# Mutational analysis of a minibinder against a DUF2892 domain-containing protein

The target is a bacterial DUF2892 domain-containing protein.

Target sequence: MSSIQQNSTHHDQADRVRRSTAQPVNQEIDRQTDENIRHFSGMGRSAILQRIDALDREWDVERVLEVNASSLAPSGLLLGLTANRKWFLLPGVVLPFLLQHGLQGWCPPLAILRRLGIRTRGEIDQEKYALLSALEQAPLNTHH

Starting binder sequence: DEKKIEKFKEDLKEIMELAMDYLYGLVGFVKPENNHTPKEKSSENFREKAEEILDEDDKEEIKAWFERFEEIFEIIYEEFLKEF

Predicted structure:
Amino acid sequence: MSSIQQNSTHHDQADRVRRSTAQPVNQEIDRQTDENIRHFSGMGRSAILQRIDALDREWDVERVLEVNASSLAPSGLLLGLTANRKWFLLPGVVLPFLLQHGLQGWCPPLAILRRLGIRTRGEIDQEKYALLSALEQAPLNTHH
Amino acid sequence: DEKKIEKFKEDLKEIMELAMDYLYGLVGFVKPENNHTPKEKSSENFREKAEEILDEDDKEEIKAWFERFEEIFEIIYEEFLKEF
Repeated sequence: MSSIQQNSTHHDQADRVRRSTAQPVNQEIDRQTDENIRHFSGMGRSAILQRIDALDREWDVERVLEVNASSLAPSGLLLGLTANRKWFLLPGVVLPFLLQHGLQGWCPPLAILRRLGIRTRGEIDQEKYALLSALEQAPLNTHH
Repeated sequence: DEKKIEKFKEDLKEIMELAMDYLYGLVGFVKPENNHTPKEKSSENFREKAEEILDEDDKEEIKAWFERFEEIFEIIYEEFLKEF
């Protein structure tokens, strides 16, 4: 097996969300990413490590959509069975949102999420890898 | 039946507003705190925030998606309600 499959999978996922996002929104996300890199790179080793840990905990747009759908769909199903059948519309809407997103990288909630600054894992990792590079160049503190 | 179609659209709108308010709350819960850019006082609910941040192309694309969704799902939803 070649590394082409790995690159293709990562490229398809990241490209579809960014391609589906208005360019000024992507540019603002990228601007904030660059500003964060400059800010934390100048603060020393401990701050860089703390930022990297925070980046590992940051929810990417995929996780937000998945948690949203997986919490609302069962709730709507339960309410549709026990209270009012109109609640079946809840899974009937959020599951097609998730399906549309999985197939084409866009769904109606994505427009809001991206403008609210929710990043893809690839965008988060871009900041993380830049900070890891800065960490390797930071002098080891020999004066502990 | 136009009356049944109108009830479907009312139910869909009600359910969608609730779902989007939930999503907006979820974003507020999980958005990272160490974004060093100061956050201004934000809108209180989804409708206000969506009007503030979406451009006309976004709104048109969302509207088109829901028009297709309503056409397809309306037929299924009416048959489902008819059985009950």

All structures and outcomes described here reflect how a computational model sees the interface, and none is a laboratory measurement.

## Round 1

The binder carrying alanine 19 to leucine is predicted to bind less well than the starting design. In the binder's first helix, Ala19 only grazes target Asn68, Leu72 and Leu90, whereas Leu19 packs against target Leu72, Val93 and Val94. More hydrophobic contact is usually helpful, so the decline suggests that the larger side chain crowds this part of the interface. The starting sequence remains the working design.

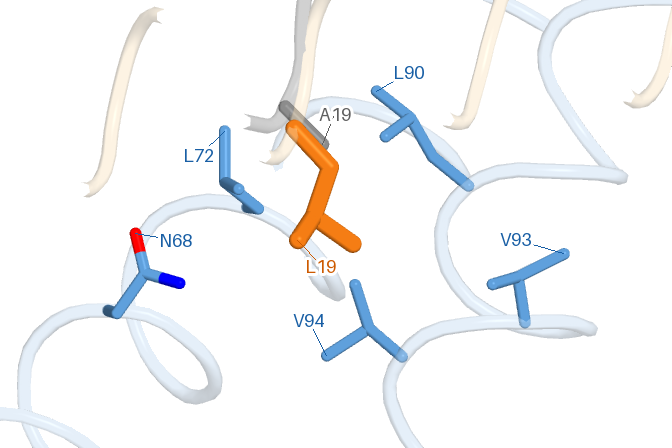
Alanine 19 to leucine, with the old side chain in gray, the new one in orange, and target Asn68, Leu72, Leu90, Val93 and Val94 in blue. These views use one predicted model apiece and draw its polar contacts as dashes; the text follows the consensus of the predictions, so the two can differ.

## Round 2

Mutating proline 32 to methionine makes little difference to predicted binding. Neither residue holds a lasting contact with the target from this binder loop, which may explain the tolerance. Packing shifts elsewhere, with binder Phe29 gaining target Trp59 and binder Met20 losing target Pro109, among other changes, but no net benefit emerges. Pro32 stays.

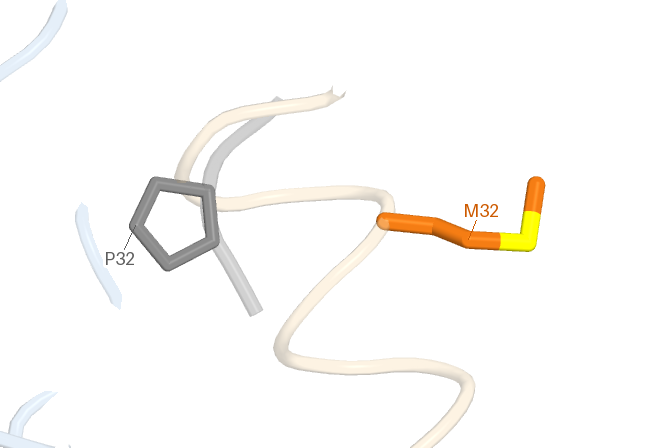
Proline 32 to methionine, with the old binder laid onto the new pose and no target residue near enough to draw.

## Round 3

Should leucine 23 be changed to serine, recognition of the target is expected to continue largely unaltered. Leu23, in the binder's first helix, rests against target Asn68, Pro109 and Leu113. The small, polar serine gives up that packing and forms a hydrogen bond to Asn68, as does the backbone of binder Ala19. The new polar contacts plausibly offset the lost packing. The working design keeps Leu23.

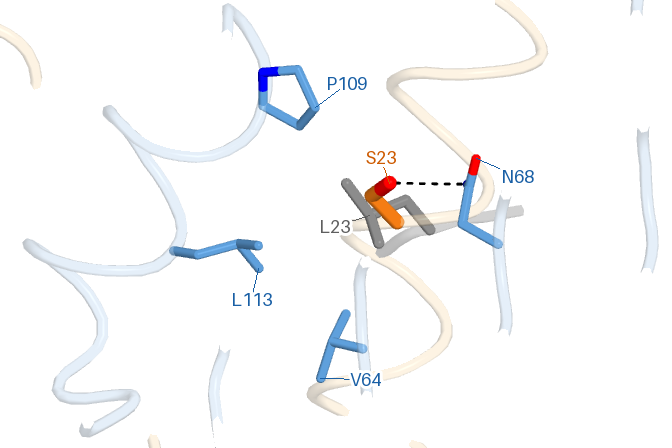
Leucine 23 to serine, with target Val64, Asn68, Pro109 and Leu113.

## Round 4

With leucine 12 to histidine, isoleucine 15 to methionine and valine 27 to glutamate made together, predicted affinity decreases sharply. All three lie in the binder's first helix. Beforehand, Leu12 lightly touches target Leu89 and Val93, Ile15 sits against target Trp87, Leu89 and Leu90, and Val27 meets target Leu116 and Ile118.

The variant cannot be placed reliably on the target, so its contacts are unknown. Putting polar or charged groups against these hydrophobic surfaces is a likely cost, but no single mutation can be blamed. None is kept.

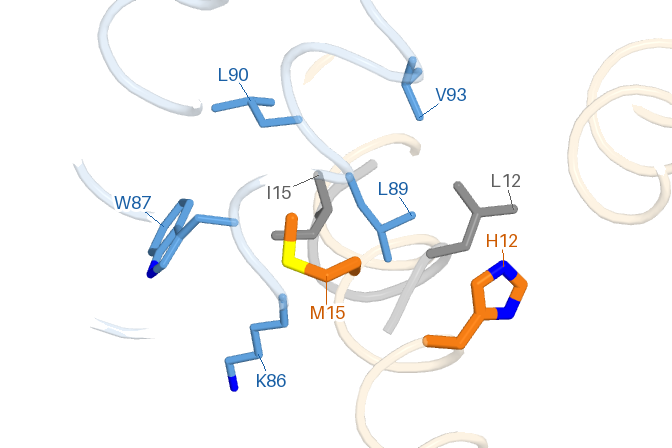
Isoleucine 15 to methionine and leucine 12 to histidine, with target Lys86, Trp87, Leu89, Leu90 and Val93.

## Round 5

The binder carrying aspartate 58 to tryptophan falls far short of the working design in modelled binding. Asp58, in the binder's third helix, forms a salt bridge with target Arg115, while the variant yields no dependable bound arrangement. Tryptophan removes the negative charge and adds a bulky ring, and either change could unsettle this site. Asp58 is retained.

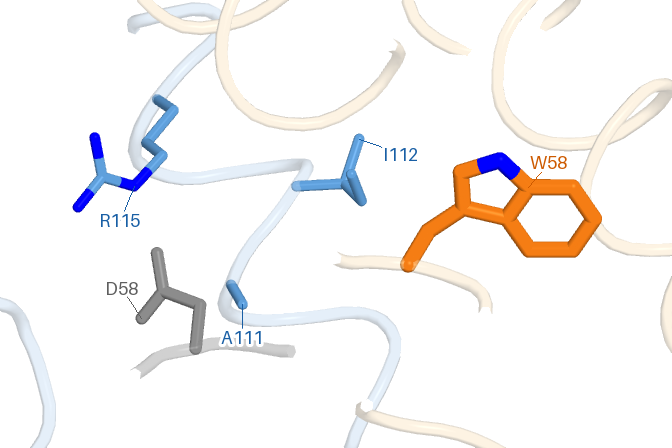
Aspartate 58 to tryptophan, with the variant laid onto the earlier design's pose beside target Ala111, Ile112 and Arg115.

## Round 6

Combining tyrosine 22 to histidine, phenylalanine 73 to methionine and phenylalanine 80 to methionine improves predicted binding. In the binder's first helix, Tyr22 packs against target Asn68 and Leu72 and hydrogen-bonds to Ser71. His22 keeps the packing but bonds to Asn68 instead, which also gains a hydrogen bond with the backbone of binder Leu23.

In the binder's third helix, Met73 only brushes target Leu89 and Gly92, where Phe73 packed against Leu89, and position 80 has no stable target contact before or after. The hydrogen bonding around Asn68 is a plausible source of the gain, although the mutations are not tested separately. All three enter the working design.

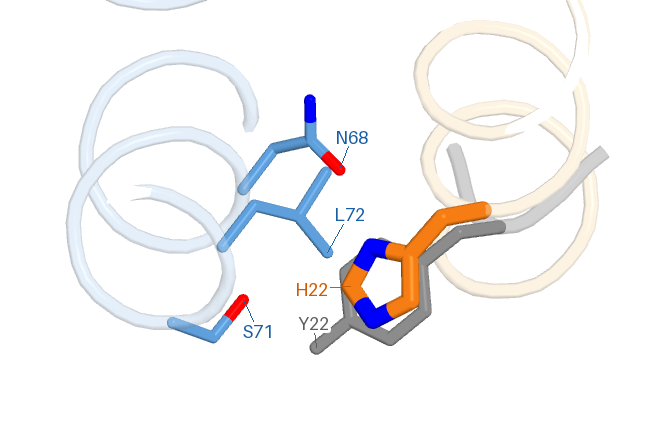
Tyrosine 22 to histidine, with target Asn68, Ser71 and Leu72.

## Round 7

If arginine 68 is changed to glutamine, computed recognition of the target stays about the same. This position in the binder's third helix makes no persistent target contact with either side chain, so removing the positive charge breaks no evident interaction across the interface. The mutation is not carried forward.

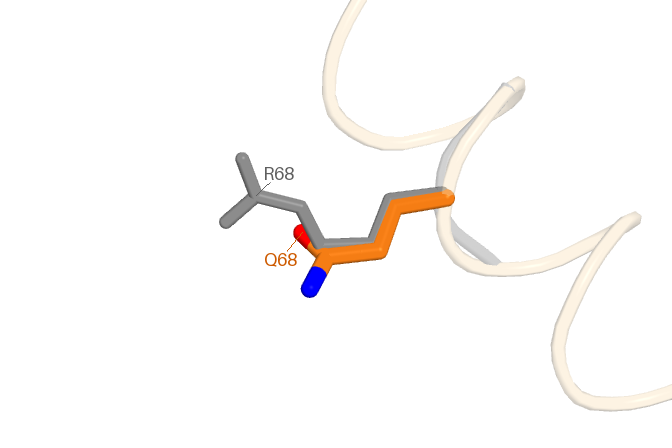
Arginine 68 to glutamine, with no target residue close enough to draw.

## Round 8

On mutation of asparagine 34 to glutamate, affinity is predicted to stay roughly level. Asn34, in a binder loop, only skims target Arg51, and Glu34 has no consistent contact at all. Glutamate could in principle pair with arginine, but no such salt bridge appears. Asn34 remains.

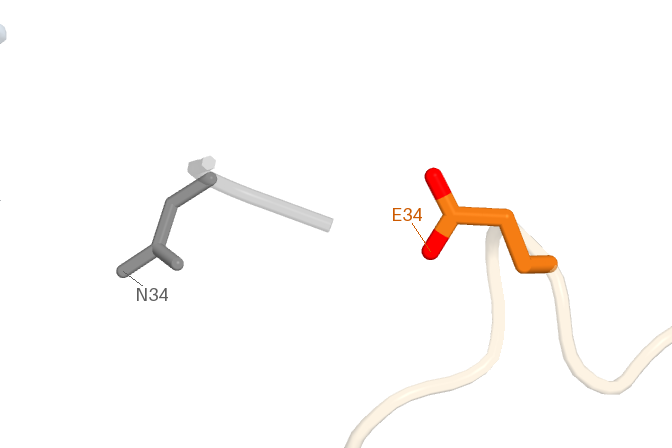
Asparagine 34 to glutamate, with the old binder laid onto the new pose and no target residue within drawing range.

## Round 9

The binder carrying asparagine 35 to aspartate roughly matches the working design in predicted binding. Neither the amide nor the similarly sized acid engages the target steadily from this loop position, so the added charge apparently finds no partner. The working design is unchanged.

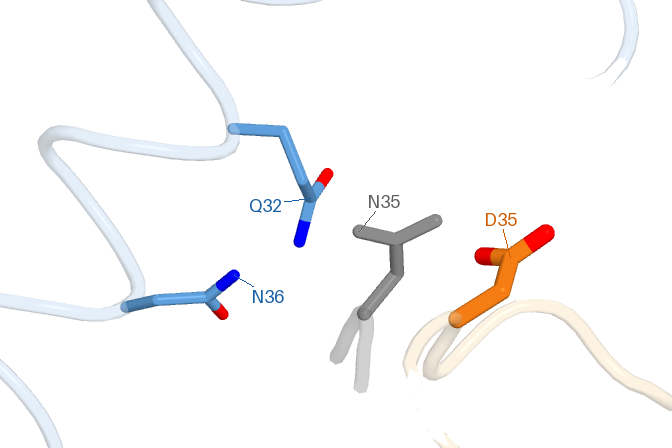
Asparagine 35 to aspartate, with target Gln32 and Asn36.

## Round 10

Mutating aspartate 58 to glutamate is expected to improve binding. Binder Asp58 contacts target Ala111 and forms the salt bridge with Arg115. Glu58 preserves both interactions and also packs against Arg115. Elsewhere, binder Lys31 and Phe46 gain contacts with target Gly117 and Pro109, respectively.

Taken with the tryptophan result, this suggests that the site favors a negative charge, and that glutamate's extra methylene lets it lie more closely along the arginine. Glu58 joins the working design.

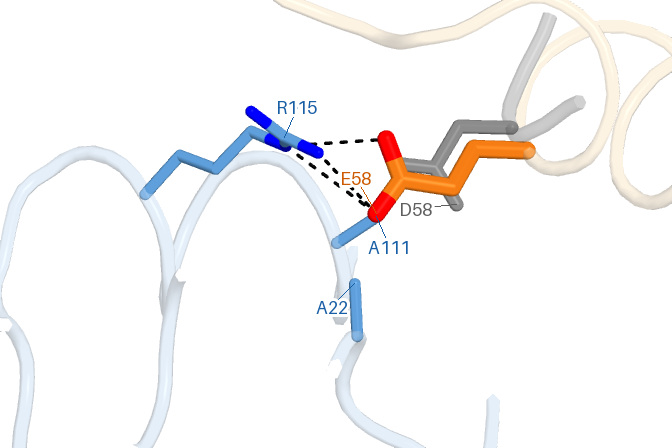
Aspartate 58 to glutamate, with target Ala22, Ala111 and Arg115.

## Round 11

Should leucine 23 be changed to phenylalanine, recognition of the target is predicted to improve. Binder Leu23 at this stage touches target Val64, Leu65, Asn68, Pro109 and Leu113. Phe23 keeps Leu65, Asn68 and Pro109 and reaches target Phe97, while losing the other contacts and the backbone hydrogen bond to Asn68. Binder Tyr24 also gains target Ile112.

Since serine was tolerated here in an earlier design, leucine may have been making limited use of a site that an aromatic ring fills better. Phe23 is carried forward.

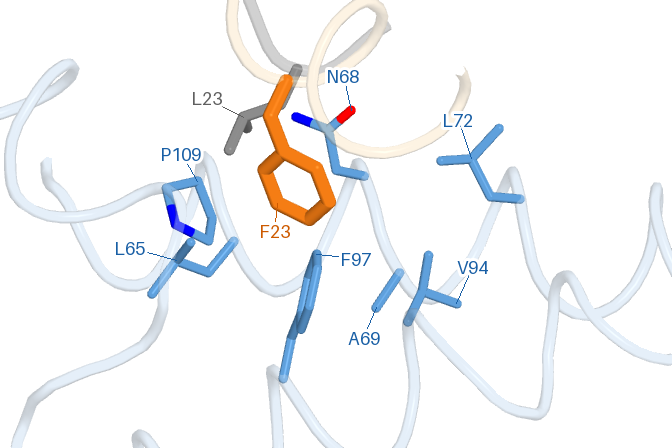
Leucine 23 to phenylalanine, with target residues including Leu65, Asn68, Phe97 and Pro109.

## Round 12

With leucine 18 to valine, histidine 36 to isoleucine and tryptophan 65 to phenylalanine, modelled affinity drops steeply. In the binder's first helix, Val18 still meets target Trp87, and loop position 36 has no regular target contact in either form. In its third helix, Phe65 keeps the packing of Trp65 against target Phe97, Trp106 and Pro108, but it lacks the indole NH and touches Gln100 without the former hydrogen bond.

Binder Met20 also loses target Phe97, Pro108 and Pro109. Either loss could contribute, and the effects of the three mutations cannot be separated. All are discarded.

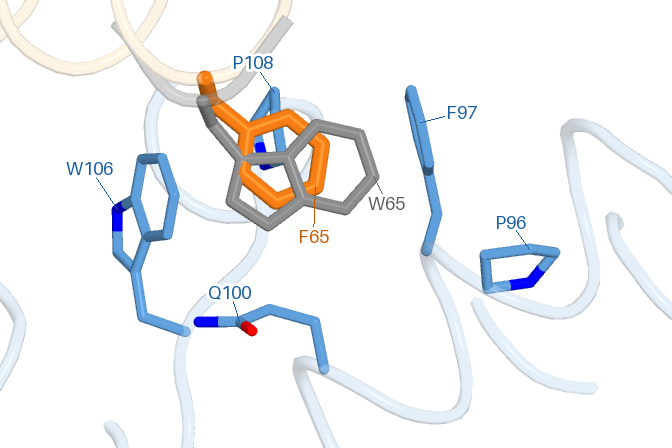
Tryptophan 65 to phenylalanine, with target Pro96, Phe97, Gln100, Trp106 and Pro108.

## Round 13

The binder carrying phenylalanine 8 to leucine underperforms the working design in computed binding. Both side chains lie against target Leu89 from the binder's first helix, and the variant even adds a hydrogen bond from binder Lys31 to the backbone of target Leu116. The contacts do not explain the decline, though the broader ring may cover Leu89 more fully. Phe8 stays.

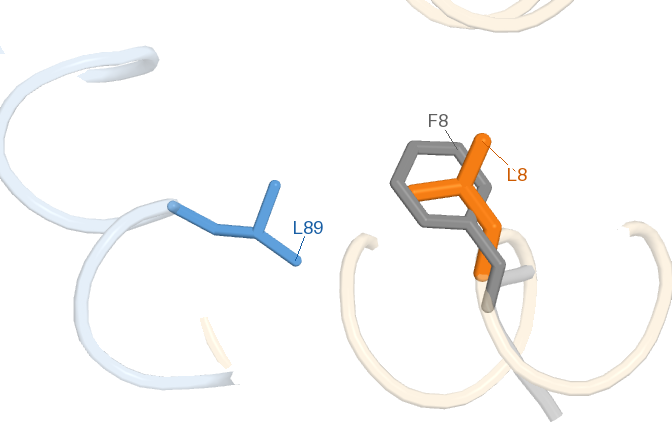
Phenylalanine 8 to leucine, with target Leu89.

## Round 14

Changing phenylalanine 69 to leucine has no clear effect on predicted binding. From the binder's third helix, both residues pack against target Val93 and Pro96. An aliphatic side chain therefore seems sufficient here, in contrast to the same substitution at position 8. The working design keeps Phe69.

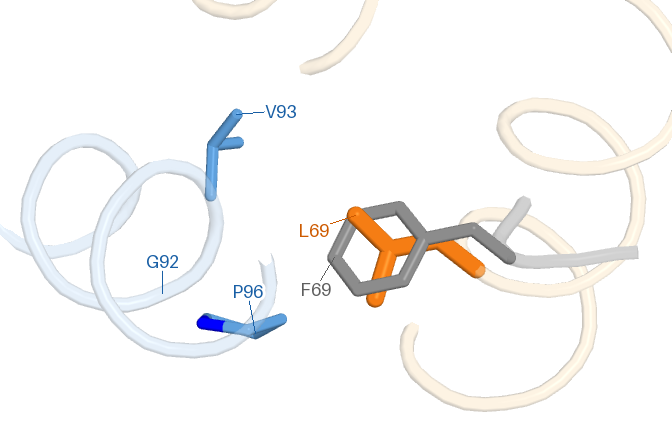
Phenylalanine 69 to leucine, with target Gly92, Val93 and Pro96.

## Round 15

If glutamate 61 is changed to tryptophan, recognition of the target is expected to deteriorate greatly. Glu61, in the binder's third helix, leans on target Trp106, and so does Trp61, so the local contact does not account for the result. Binder Met20, however, loses target Phe97, Pro108 and Pro109, while other first-helix residues gain new partners. The bulky ring may shift how the whole binder sits. Glu61 is retained.

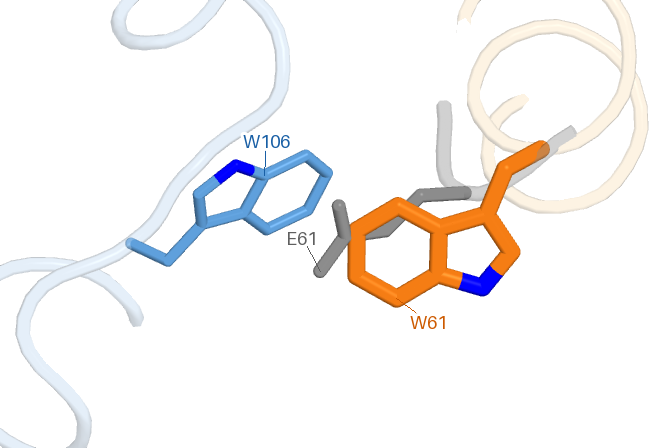
Glutamate 61 to tryptophan, with target Trp106.

## Round 16

On mutation of alanine 19 to phenylalanine, predicted affinity decreases by a large margin. Binder Ala19 now makes only glancing contact with target Leu90, Val93, Val94 and Phe97. Phe19 presses against target Leu72, Val94, Phe97 and Pro109, but binder Met20 loses target Phe97 and Pro108, and binder Leu12 loses target Leu89.

Both leucine and phenylalanine thus add contacts at position 19 yet fare worse, which suggests that a small residue lets the helix seat properly. Ala19 stays.

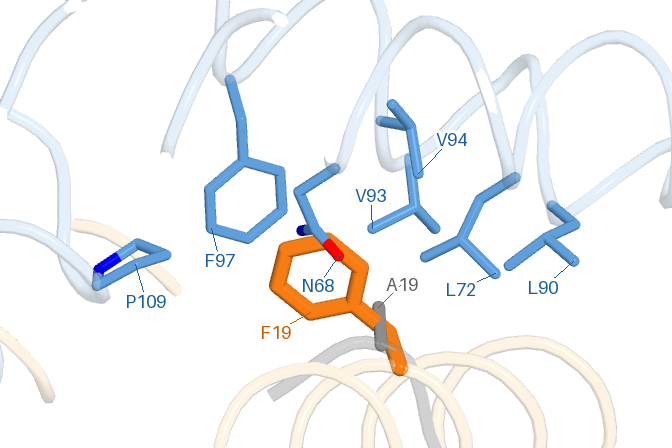
Alanine 19 to phenylalanine, with target residues including Leu72, Val94, Phe97 and Pro109.

## Round 17

The binder carrying arginine 68 to glutamine, now alongside Glu58 and Phe23, is predicted to bind less well than the working design. As in round 7, where the mutation was neutral, neither side chain has a sustained target contact, so the contacts offer no explanation for the difference. Arg68 is kept.

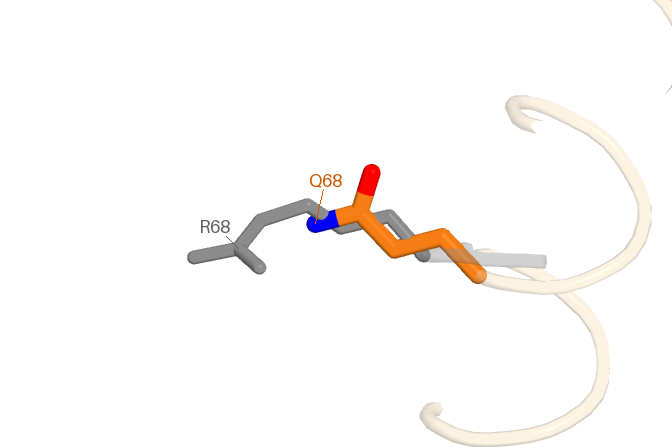
Arginine 68 to glutamine, with no target residue near enough to draw.

## Final design and what the predictions favor

The best design is the one reached in round 11, and its predicted binding is far better than that of the start, with a confidently modelled interface. It carries tyrosine 22 to histidine, leucine 23 to phenylalanine, aspartate 58 to glutamate, phenylalanine 73 to methionine and phenylalanine 80 to methionine.

Final binder sequence: DEKKIEKFKEDLKEIMELAMDHFYGLVGFVKPENNHTPKEKSSENFREKAEEILDEDEKEEIKAWFERFEEIMEIIYEEMLKEF

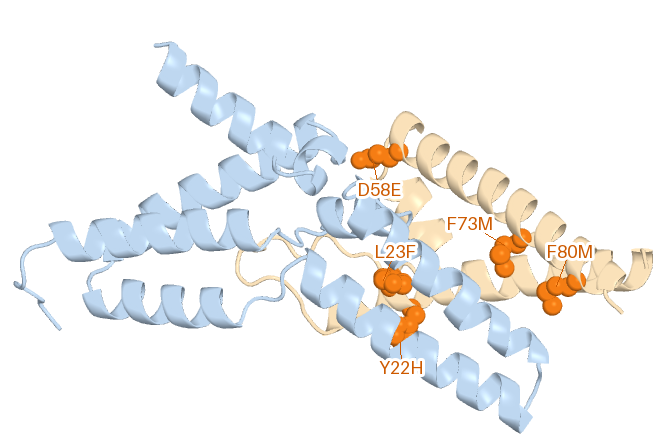
The final complex, with the target in pale blue, the binder in pale orange and the side chains that differ from the start as orange spheres.

The predictions favor a broad hydrophobic face built mainly from the binder's first and third helices. Binder Phe8, Leu12, Ile15 and Leu18 cover target Trp87, Leu89 and Leu90, while binder Met20, Phe23, Trp65 and Phe66 gather around target Phe97, Pro108 and Pro109. Binder Tyr24, Val27, Phe46, Ile53 and Leu54 extend this face over target Ile112 and Leu116. Phenylalanine is preferred to leucine at binder positions 8 and 23, whereas either serves at 69.

The favored polar groups have specific partners. Binder Glu58 pairs with target Arg115 and does better than aspartate. Binder His22 and Trp65 hydrogen-bond to target Asn68 and Gln100, respectively, although neither position is tested alone.

The predictions argue against large side chains at binder position 19, tryptophan at 58 or 61 and, less certainly, polar residues at 12 and 27. Several of the largest declines coincide with binder Met20 losing target Phe97 and Pro108, so that packing appears worth protecting. The substitutions tried at binder loop positions 32, 34 and 35 offer no predicted gain, and binder Arg68 is best left in place even though it has no steady partner on the target.